# Nanobody design against a bacterial phosphopantetheine adenylyltransferase

Target, bacterial phosphopantetheine adenylyltransferase: MKVLFPGSFDPFTEGHSNIVCRALRLFDSVVVAVGENSDKDCLFPASEREEQISRRYAGEPRVSVVRYSDMTVDCCRRNGCGAIVRGVRNARDLEYEQTVAAVNHRLAPEIDTLLFPADPALRDVSSTLERERLLHAANPGR

Starting nanobody, numbered sequentially: DVQLQESGGGLVQAGGSLRLSCAASGSISSLNQIGWWRQAPGKEREFVARINNSGSIILADSVKGRFTISIDSAENTLALQMNRLKPEDTAVYYCFANKNRVYWGQGTQVTVSS

Modelled complex:
């Protein structure tokens, strides 16, 4: 089965790569789907986020990367994915993901959402620290 | 299922050129990605080049500036133009596609003589 891993990935972090690795243990391939709808709020355009992830997985034929701006279930169907995978870091994430999963399942009853509990060491800091690192690299000496 | 068939391999002198082709049984535009890997004798299979469905191209550093990857939509084929070939490019070249799962071709031998 092929699975979809949707997100903004601004940027793609070690926490995200952990989810991909764990999904590849259970499923045949992963489609990393970069959402375009939040581009104005992101550090990088979706095309650059897609390219960064694609370079990371150039040596892994089981991982492909796409951009999308429609509903997540439409992206799933278009890419032949049978399930959505997401990481959950805490109870607030779980409540949010359960709500989104219920909506997606109503729209596409053939598509389930699978939730991976995040590795605590990776969940809370990676995106924030990586954004700070990237901003510091663009303006060194500060 | 996607069936992939490579062609265009052969023997060429160093500095020469070859063009590999990969015919796909389904529309290439429906694939998440399509590309080329190679395996030299006694080595692990290594990435060469790929195109995703947005048209974005990635080449391995070892082939940048020498190899070009392209899709012919009318012929439904993937091509790898290989210029300024070196003995180090000697390998079996495999077409791959990602759709519902990963599919591989049988491979085509490229031999570059000094």
């Amino acid at each position: 089965m092929k699975v979809l891993f949707p997100g903004s990935f601004d940027p793609f972090t070690e926490g995200h790569s952990n989810i991909v690795c764990r999904a590849l243990r259970l499923f045949d391939s992963v489609v990393v789907a970069v959402g375009e709808n939040s581009d104005k709020d992101c550090l990088f355009p979706a095309s650059e986020r897609e390219e960064q992830i694609s370079r990371r997985y150039a040596g892994e034929p089981r991982v492909s990367v796409v951009r999308y701006s429609d509903m997540t279930v439409d992206c799933c169907r278009r890419n032949g994915c049978g399930a959505i995978v997401r990481g959950v870091r805490n109870a607030r994430d779980l409540e949010y993901e359960q709500t989104v999963a219920a909506v997606n399942h109503r729209l596409a009853p053939e598509i389930d959402t699978l939730l991976f509990p995040a590795d605590p060491a990776l969940r809370d800091v990676s995106s924030t620290l990586e954004r700070e690192r990237l901003l510091h690299a663009a303006n060194p000496g500060r | 299922d996607v069936q992939l068939q490579e062609s265009g391999g052969g023997l060429v002198q160093a500095g020469g050129s070859l063009r590999l082709s990969c015919a796909a049984s389904g529309s290439i535009s429906s694939l998440n990605q399509i590309g080329w890997w190679r395996q030299a004798p006694g080595k692990e299979r290594e990435f060469v080049a790929r195109i995703n469905n947005s048209g974005s191209i990635i080449l391995a550093d070892s082939v940048k500036g020498r190899f070009t990857i392209s899709i012919d939509s009318a012929e439904n084929t993937l091509a790898l133009q290989m210029n300024r070939l070196k003995p180090e490019d000697t390998a079996v070249y495999y077409c791959f596609a990602n759709k519902n799962r990963v599919y591989w071709g049988q491979g085509t031998q490229v031999t570059v003589s000094s």

All structures and binding changes here come from computational prediction, and none was measured.

## Trial 1: Q33Y

Q33, in the binder's CDR1, hydrogen-bonded to the backbone of target V63 and packed against target S64. With tyrosine there, predicted affinity decreased sharply, and the starting design remained the incumbent. No reliable pose emerged. A rigid aromatic ring may be unable to reach the strand's backbone as glutamine did.

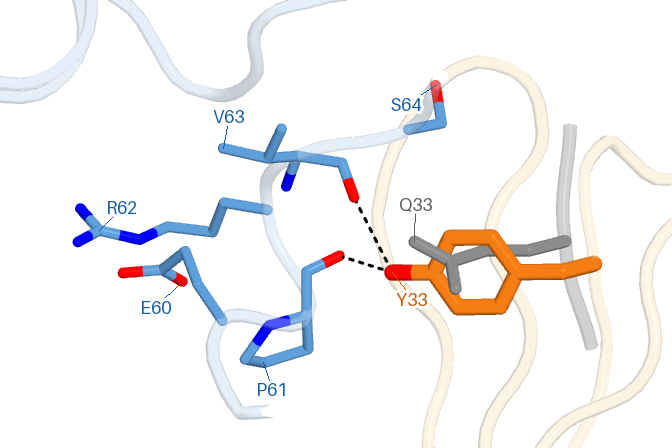
Q33Y near target V63 and S64, with the old side chain gray, the new one orange and target residues blue. These views use one predicted model apiece and draw its polar contacts as dashes; the description keeps to bonds found in a majority of the models.

## Trial 2: N53L/N98D

Binder N53, in CDR2, only grazed target V66 and N79, while N98, in CDR3, hydrogen-bonded to the backbone of target P61. The pair ranked far worse, and the complex could not be modelled with confidence. Aspartate cannot donate a hydrogen bond to a backbone carbonyl, a possible cause, though this trial could not separate the substitutions.

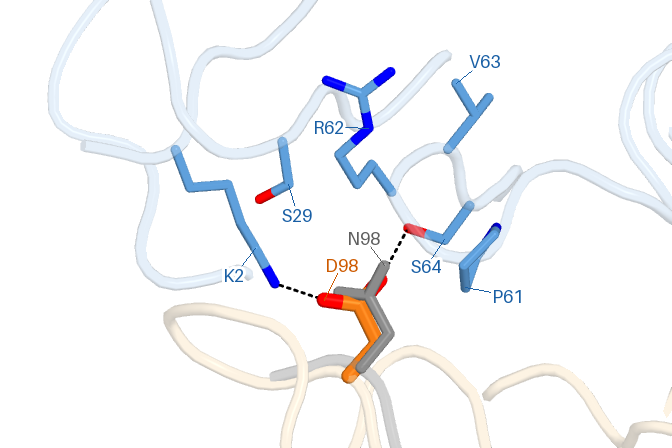
N98D with target P61, R62 and V63.

## Trial 3: R50W/S54W

In CDR2, binder R50 lay at the fringe of target S54 and A58, and binder S54 hydrogen-bonded to target E50. The calculation strongly disfavored the double tryptophan and gave no dependable pose. Such large rings may have crowded the polar face of the target helix.

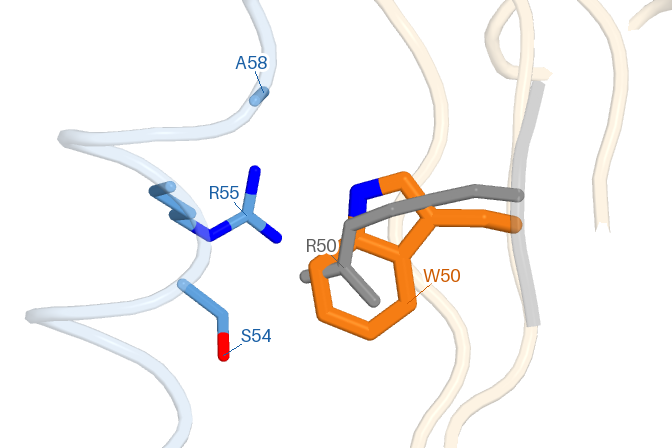
R50W with target S54, R55 and A58.

## Trial 4: Q33E/N53H

Binder Q33 contacted target V63 and S64, and binder N53 brushed target V66 and N79. Predicted affinity was lower. H53 settled against target V66, but E33 kept only marginal contact with the strand, and binder S54 lost its bond to target E50. Glutamate lacks glutamine's amide donor, which may have mattered, although H53 could share the blame.

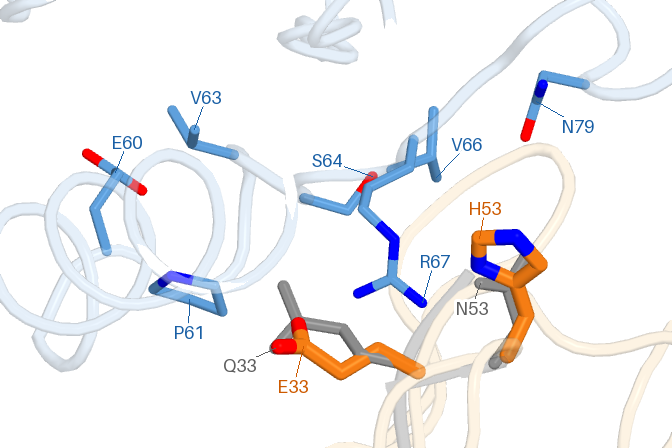
Q33E/N53H with target V63, S64, V66 and N79.

## Trial 5: N32T

Binder N32, in CDR1, hydrogen-bonded to target K2 and N79. Threonine left predicted affinity essentially unchanged and was not retained. It kept the bond to K2 and traded the one to N79 for packing against target S64, apparently an even exchange.

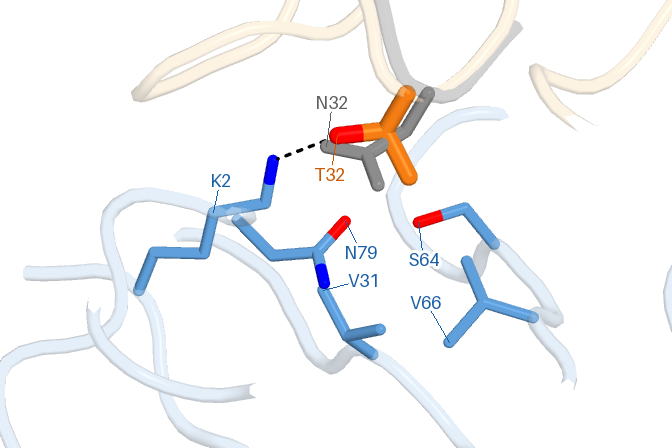
N32T with target K2, S64 and N79.

## Trial 6: Q33A/N98Q

Binder Q33 and N98 hydrogen-bonded to the target backbone at V63 and P61, respectively. This combination was computed to be highly unfavorable, with no trustworthy pose. Alanine removed one amide and glutamine lengthened the reach of the other, so either bond, or both, may have failed.

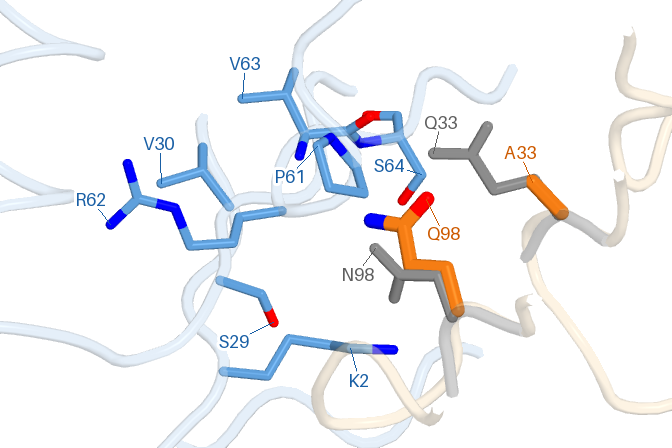
Q33A/N98Q, overlaid on the earlier design's pose, with target P61, V63 and S64.

## Trial 7: N98D

This time only binder N98, the partner of the target P61 backbone, was changed. The variant ranked far worse and again lacked a credible pose, so N98D alone was enough to account for trial 2. Aspartate is about the size of asparagine, suggesting that the problem was chemical: a negative charge had replaced a donor facing a carbonyl oxygen.

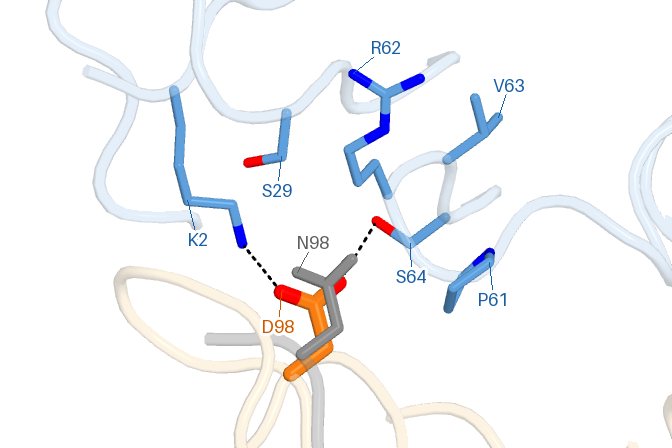
N98D with target K2, P61 and V63.

## Trial 8: I58L/K99S

Binder I58, in CDR2, packed against target S54, and K99, in CDR3, hydrogen-bonded through its backbone to target K2. Predicted affinity increased, and this variant became the incumbent. L58 extended its packing to target R55 and S99 kept the backbone bond, although binder S54 lost its bond to target E50. Leucine may have fitted the helix better, or removing a positive charge near K2 may have helped; neither substitution was tested alone.

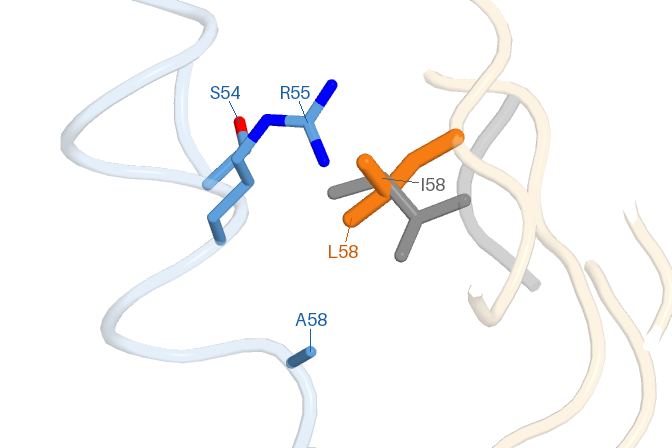
I58L with target S54, R55 and A58.

## Trial 9: S99D/V102P

Binder S99 made the backbone bond to target K2, and V102, also in CDR3, rested on target P61 and R62. The variant ranked about level with the incumbent, which stayed. Both positions kept their contacts, and D99 added a salt bridge to K2. New hydrogen bonds also joined binder S54, S56 and N100 to target R67, E50 and S29, respectively. The contacts do not explain why these additions brought no gain.

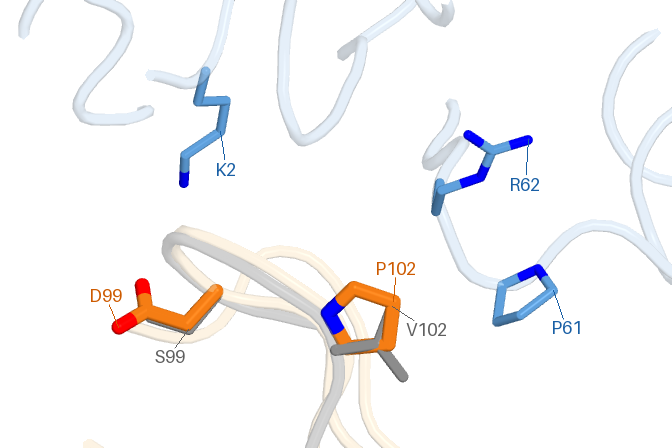
S99D/V102P with target K2, P61 and R62.

## Trial 10: N32D/S56A

Binder N32 still bonded to target K2 and N79, while S56, in CDR2, scarcely reached target E50. The calculation favored the pair, and both were carried forward. D32 formed a salt bridge with K2, and A56 made no lasting target contact. Binder Q33 stopped packing on target S64, and binder N52 lost its bonds to target E50 and V65. A short carboxylate paired with the lysine plausibly outweighed these losses, though A56 might also have contributed.

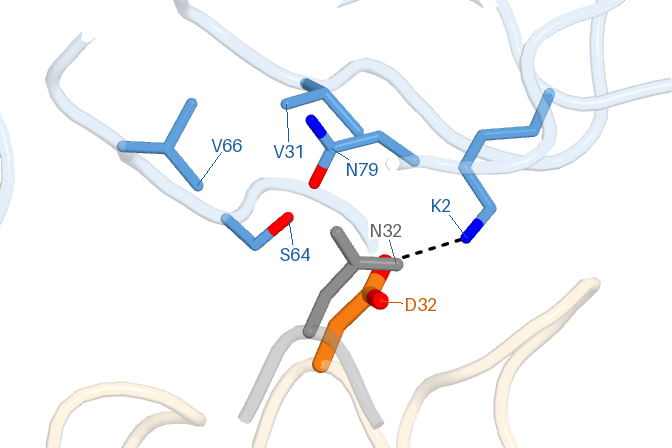
N32D with target K2, S64 and N79.

## Trial 11: L58F/S99T

In the new incumbent, binder L58 packed against target R55 and A58, and S99 retained its backbone bond to target K2. Predicted affinity was much lower with these substitutions. T99 kept that bond, but F58 shifted onto target E51 and S54. Binder R50 exchanged its bond with target S54 for bonds to the backbone of target S54 and Y57. The ring may have disturbed the fit along the helix, but an effect of threonine could not be excluded.

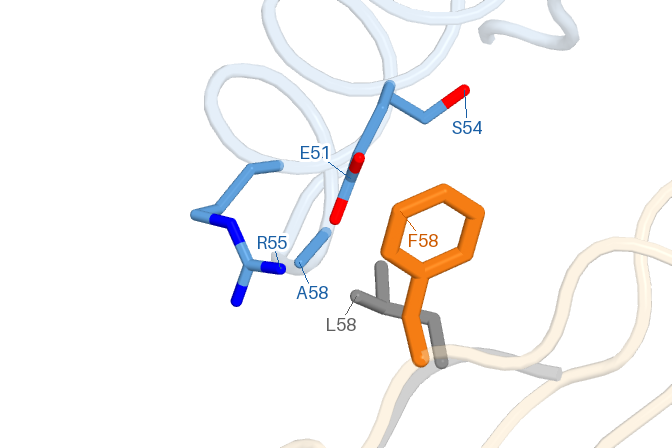
L58F with target E51, S54, R55 and A58.

## Trial 12: D32N

This substitution returned binder D32, salt-bridged to target K2, to asparagine while keeping A56. The reversion ranked worse and was dropped. N32 bonded again to target K2 and N79, and the contacts of binder Q33 and N52 lost in trial 10 returned. The comparison isolated a benefit of aspartate, suggesting that its particular pairing with K2 was worth more than those neutral contacts.

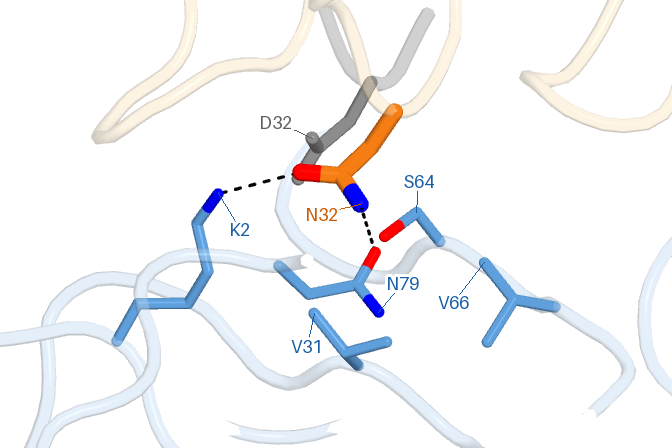
D32N with target K2, V31 and N79.

## Trial 13: S54Q

By now binder S54, in CDR2, had no persistent contact with the target. Glutamine was computed to be favorable and joined the incumbent. Q54 packed against target V66 and hydrogen-bonded to the backbone of target R67. Elsewhere, binder R50 gained a salt bridge to target E50, while binder D32 and Q33 gained packing on target K2 and S64, respectively. The longer, flexible side chain probably spanned the gap to the strand and helped seat its neighbors.

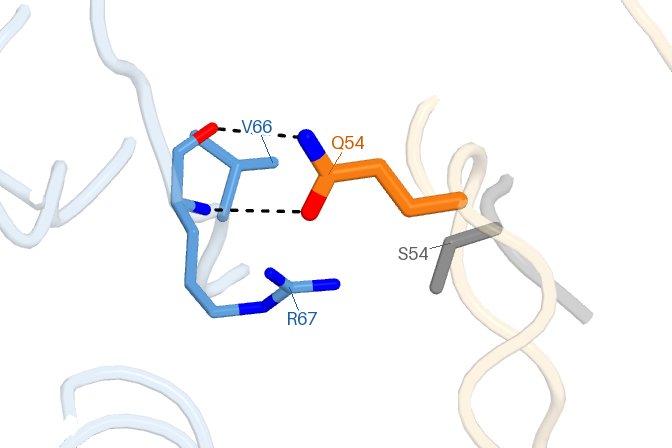
S54Q with target V66 and R67.

## Trial 14: R50E

Binder R50 was salt-bridged to target E50 and hydrogen-bonded to target S54. When its charge was reversed, predicted affinity decreased steeply and no convincing pose remained. Glutamate probably replaced attraction to target E50 with repulsion.

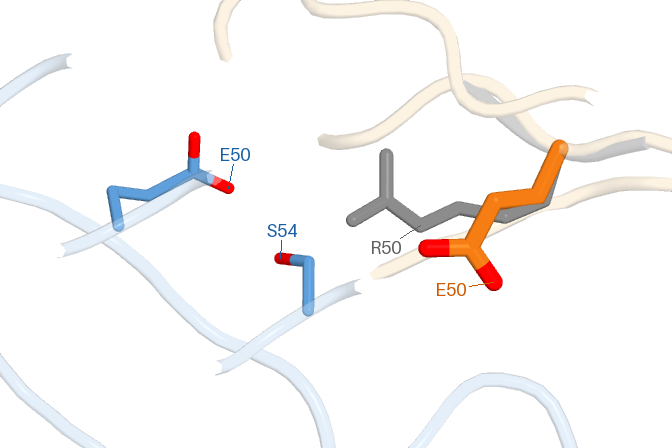
R50E, overlaid on the earlier design's pose, with target E50 and S54.

## Trial 15: L58V/F96R

Binder L58 lay across target S54, R55 and A58, and F96, in CDR3, packed against target P61. The pair was heavily disfavored by the calculation, which could not place the binder reliably. Valine may have been too short to cover the helix, or arginine ill-suited to the nonpolar proline contact.

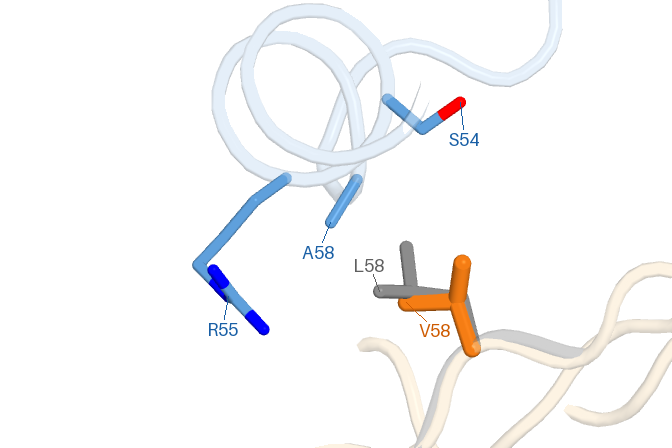
L58V, overlaid on the earlier design's pose, with target S54, R55 and A58.

## Trial 16: D32E

Binder D32 both packed against target K2 and formed a salt bridge with it. Glutamate ranked far worse, leaving the incumbent in place. E32 preserved both interactions, so the contacts do not account for the drop. Charge alone was evidently insufficient, and side-chain length may have mattered.

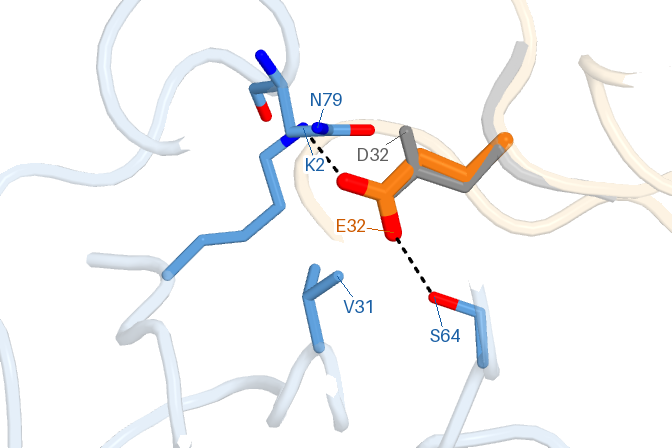
D32E with target K2, V31, S64 and N79.

## What the target wants

The best design came from trial 13 and carried N32D/S54Q/S56A/I58L/K99S. It ranked far better than the start, with a confidently predicted interface.

Final nanobody: DVQLQESGGGLVQAGGSLRLSCAASGSISSLDQIGWWRQAPGKEREFVARINNQGAILLADSVKGRFTISIDSAENTLALQMNRLKPEDTAVYYCFANSNRVYWGQGTQVTVSS

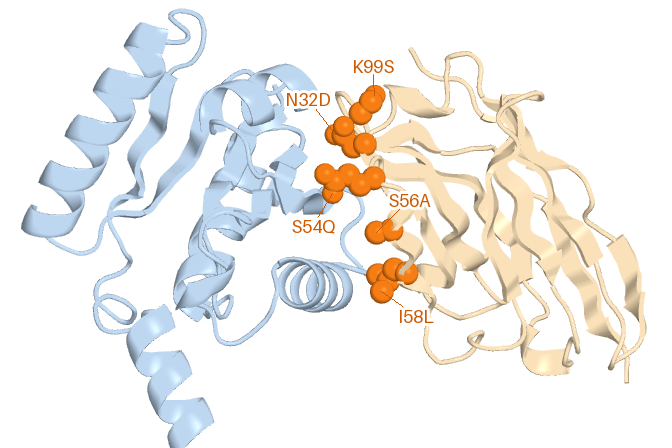
The final complex, with the target pale blue, the binder pale orange and the side chains that differ from the start as orange spheres.

The predictions favor binder amides along the target's exposed backbone: Q33 at P61 and V63, N98 at P61, N52 at V65 and Q54 at R67. They also favor specific charge pairs, with binder D32 against target K2 and binder R50 against target E50.

Nonpolar packing completes the modelled interface. Binder W37, F96, V102 and W104 surround target P61, and binder F47 covers target A58, though most of these were never varied. Leucine at binder 58 and serine at 99, which bonds to target K2 through its backbone, were favored as a pair.

The calculations argue against tyrosine at binder 33, glutamate at 32 or 50, and aspartate at 98. Paired substitutions suggest caution with other changes at 33, large rings in CDR2, valine at 58 and arginine at 96. Extra contacts did not always raise predicted affinity, and the favored side chains appear to match their sites in both chemistry and length.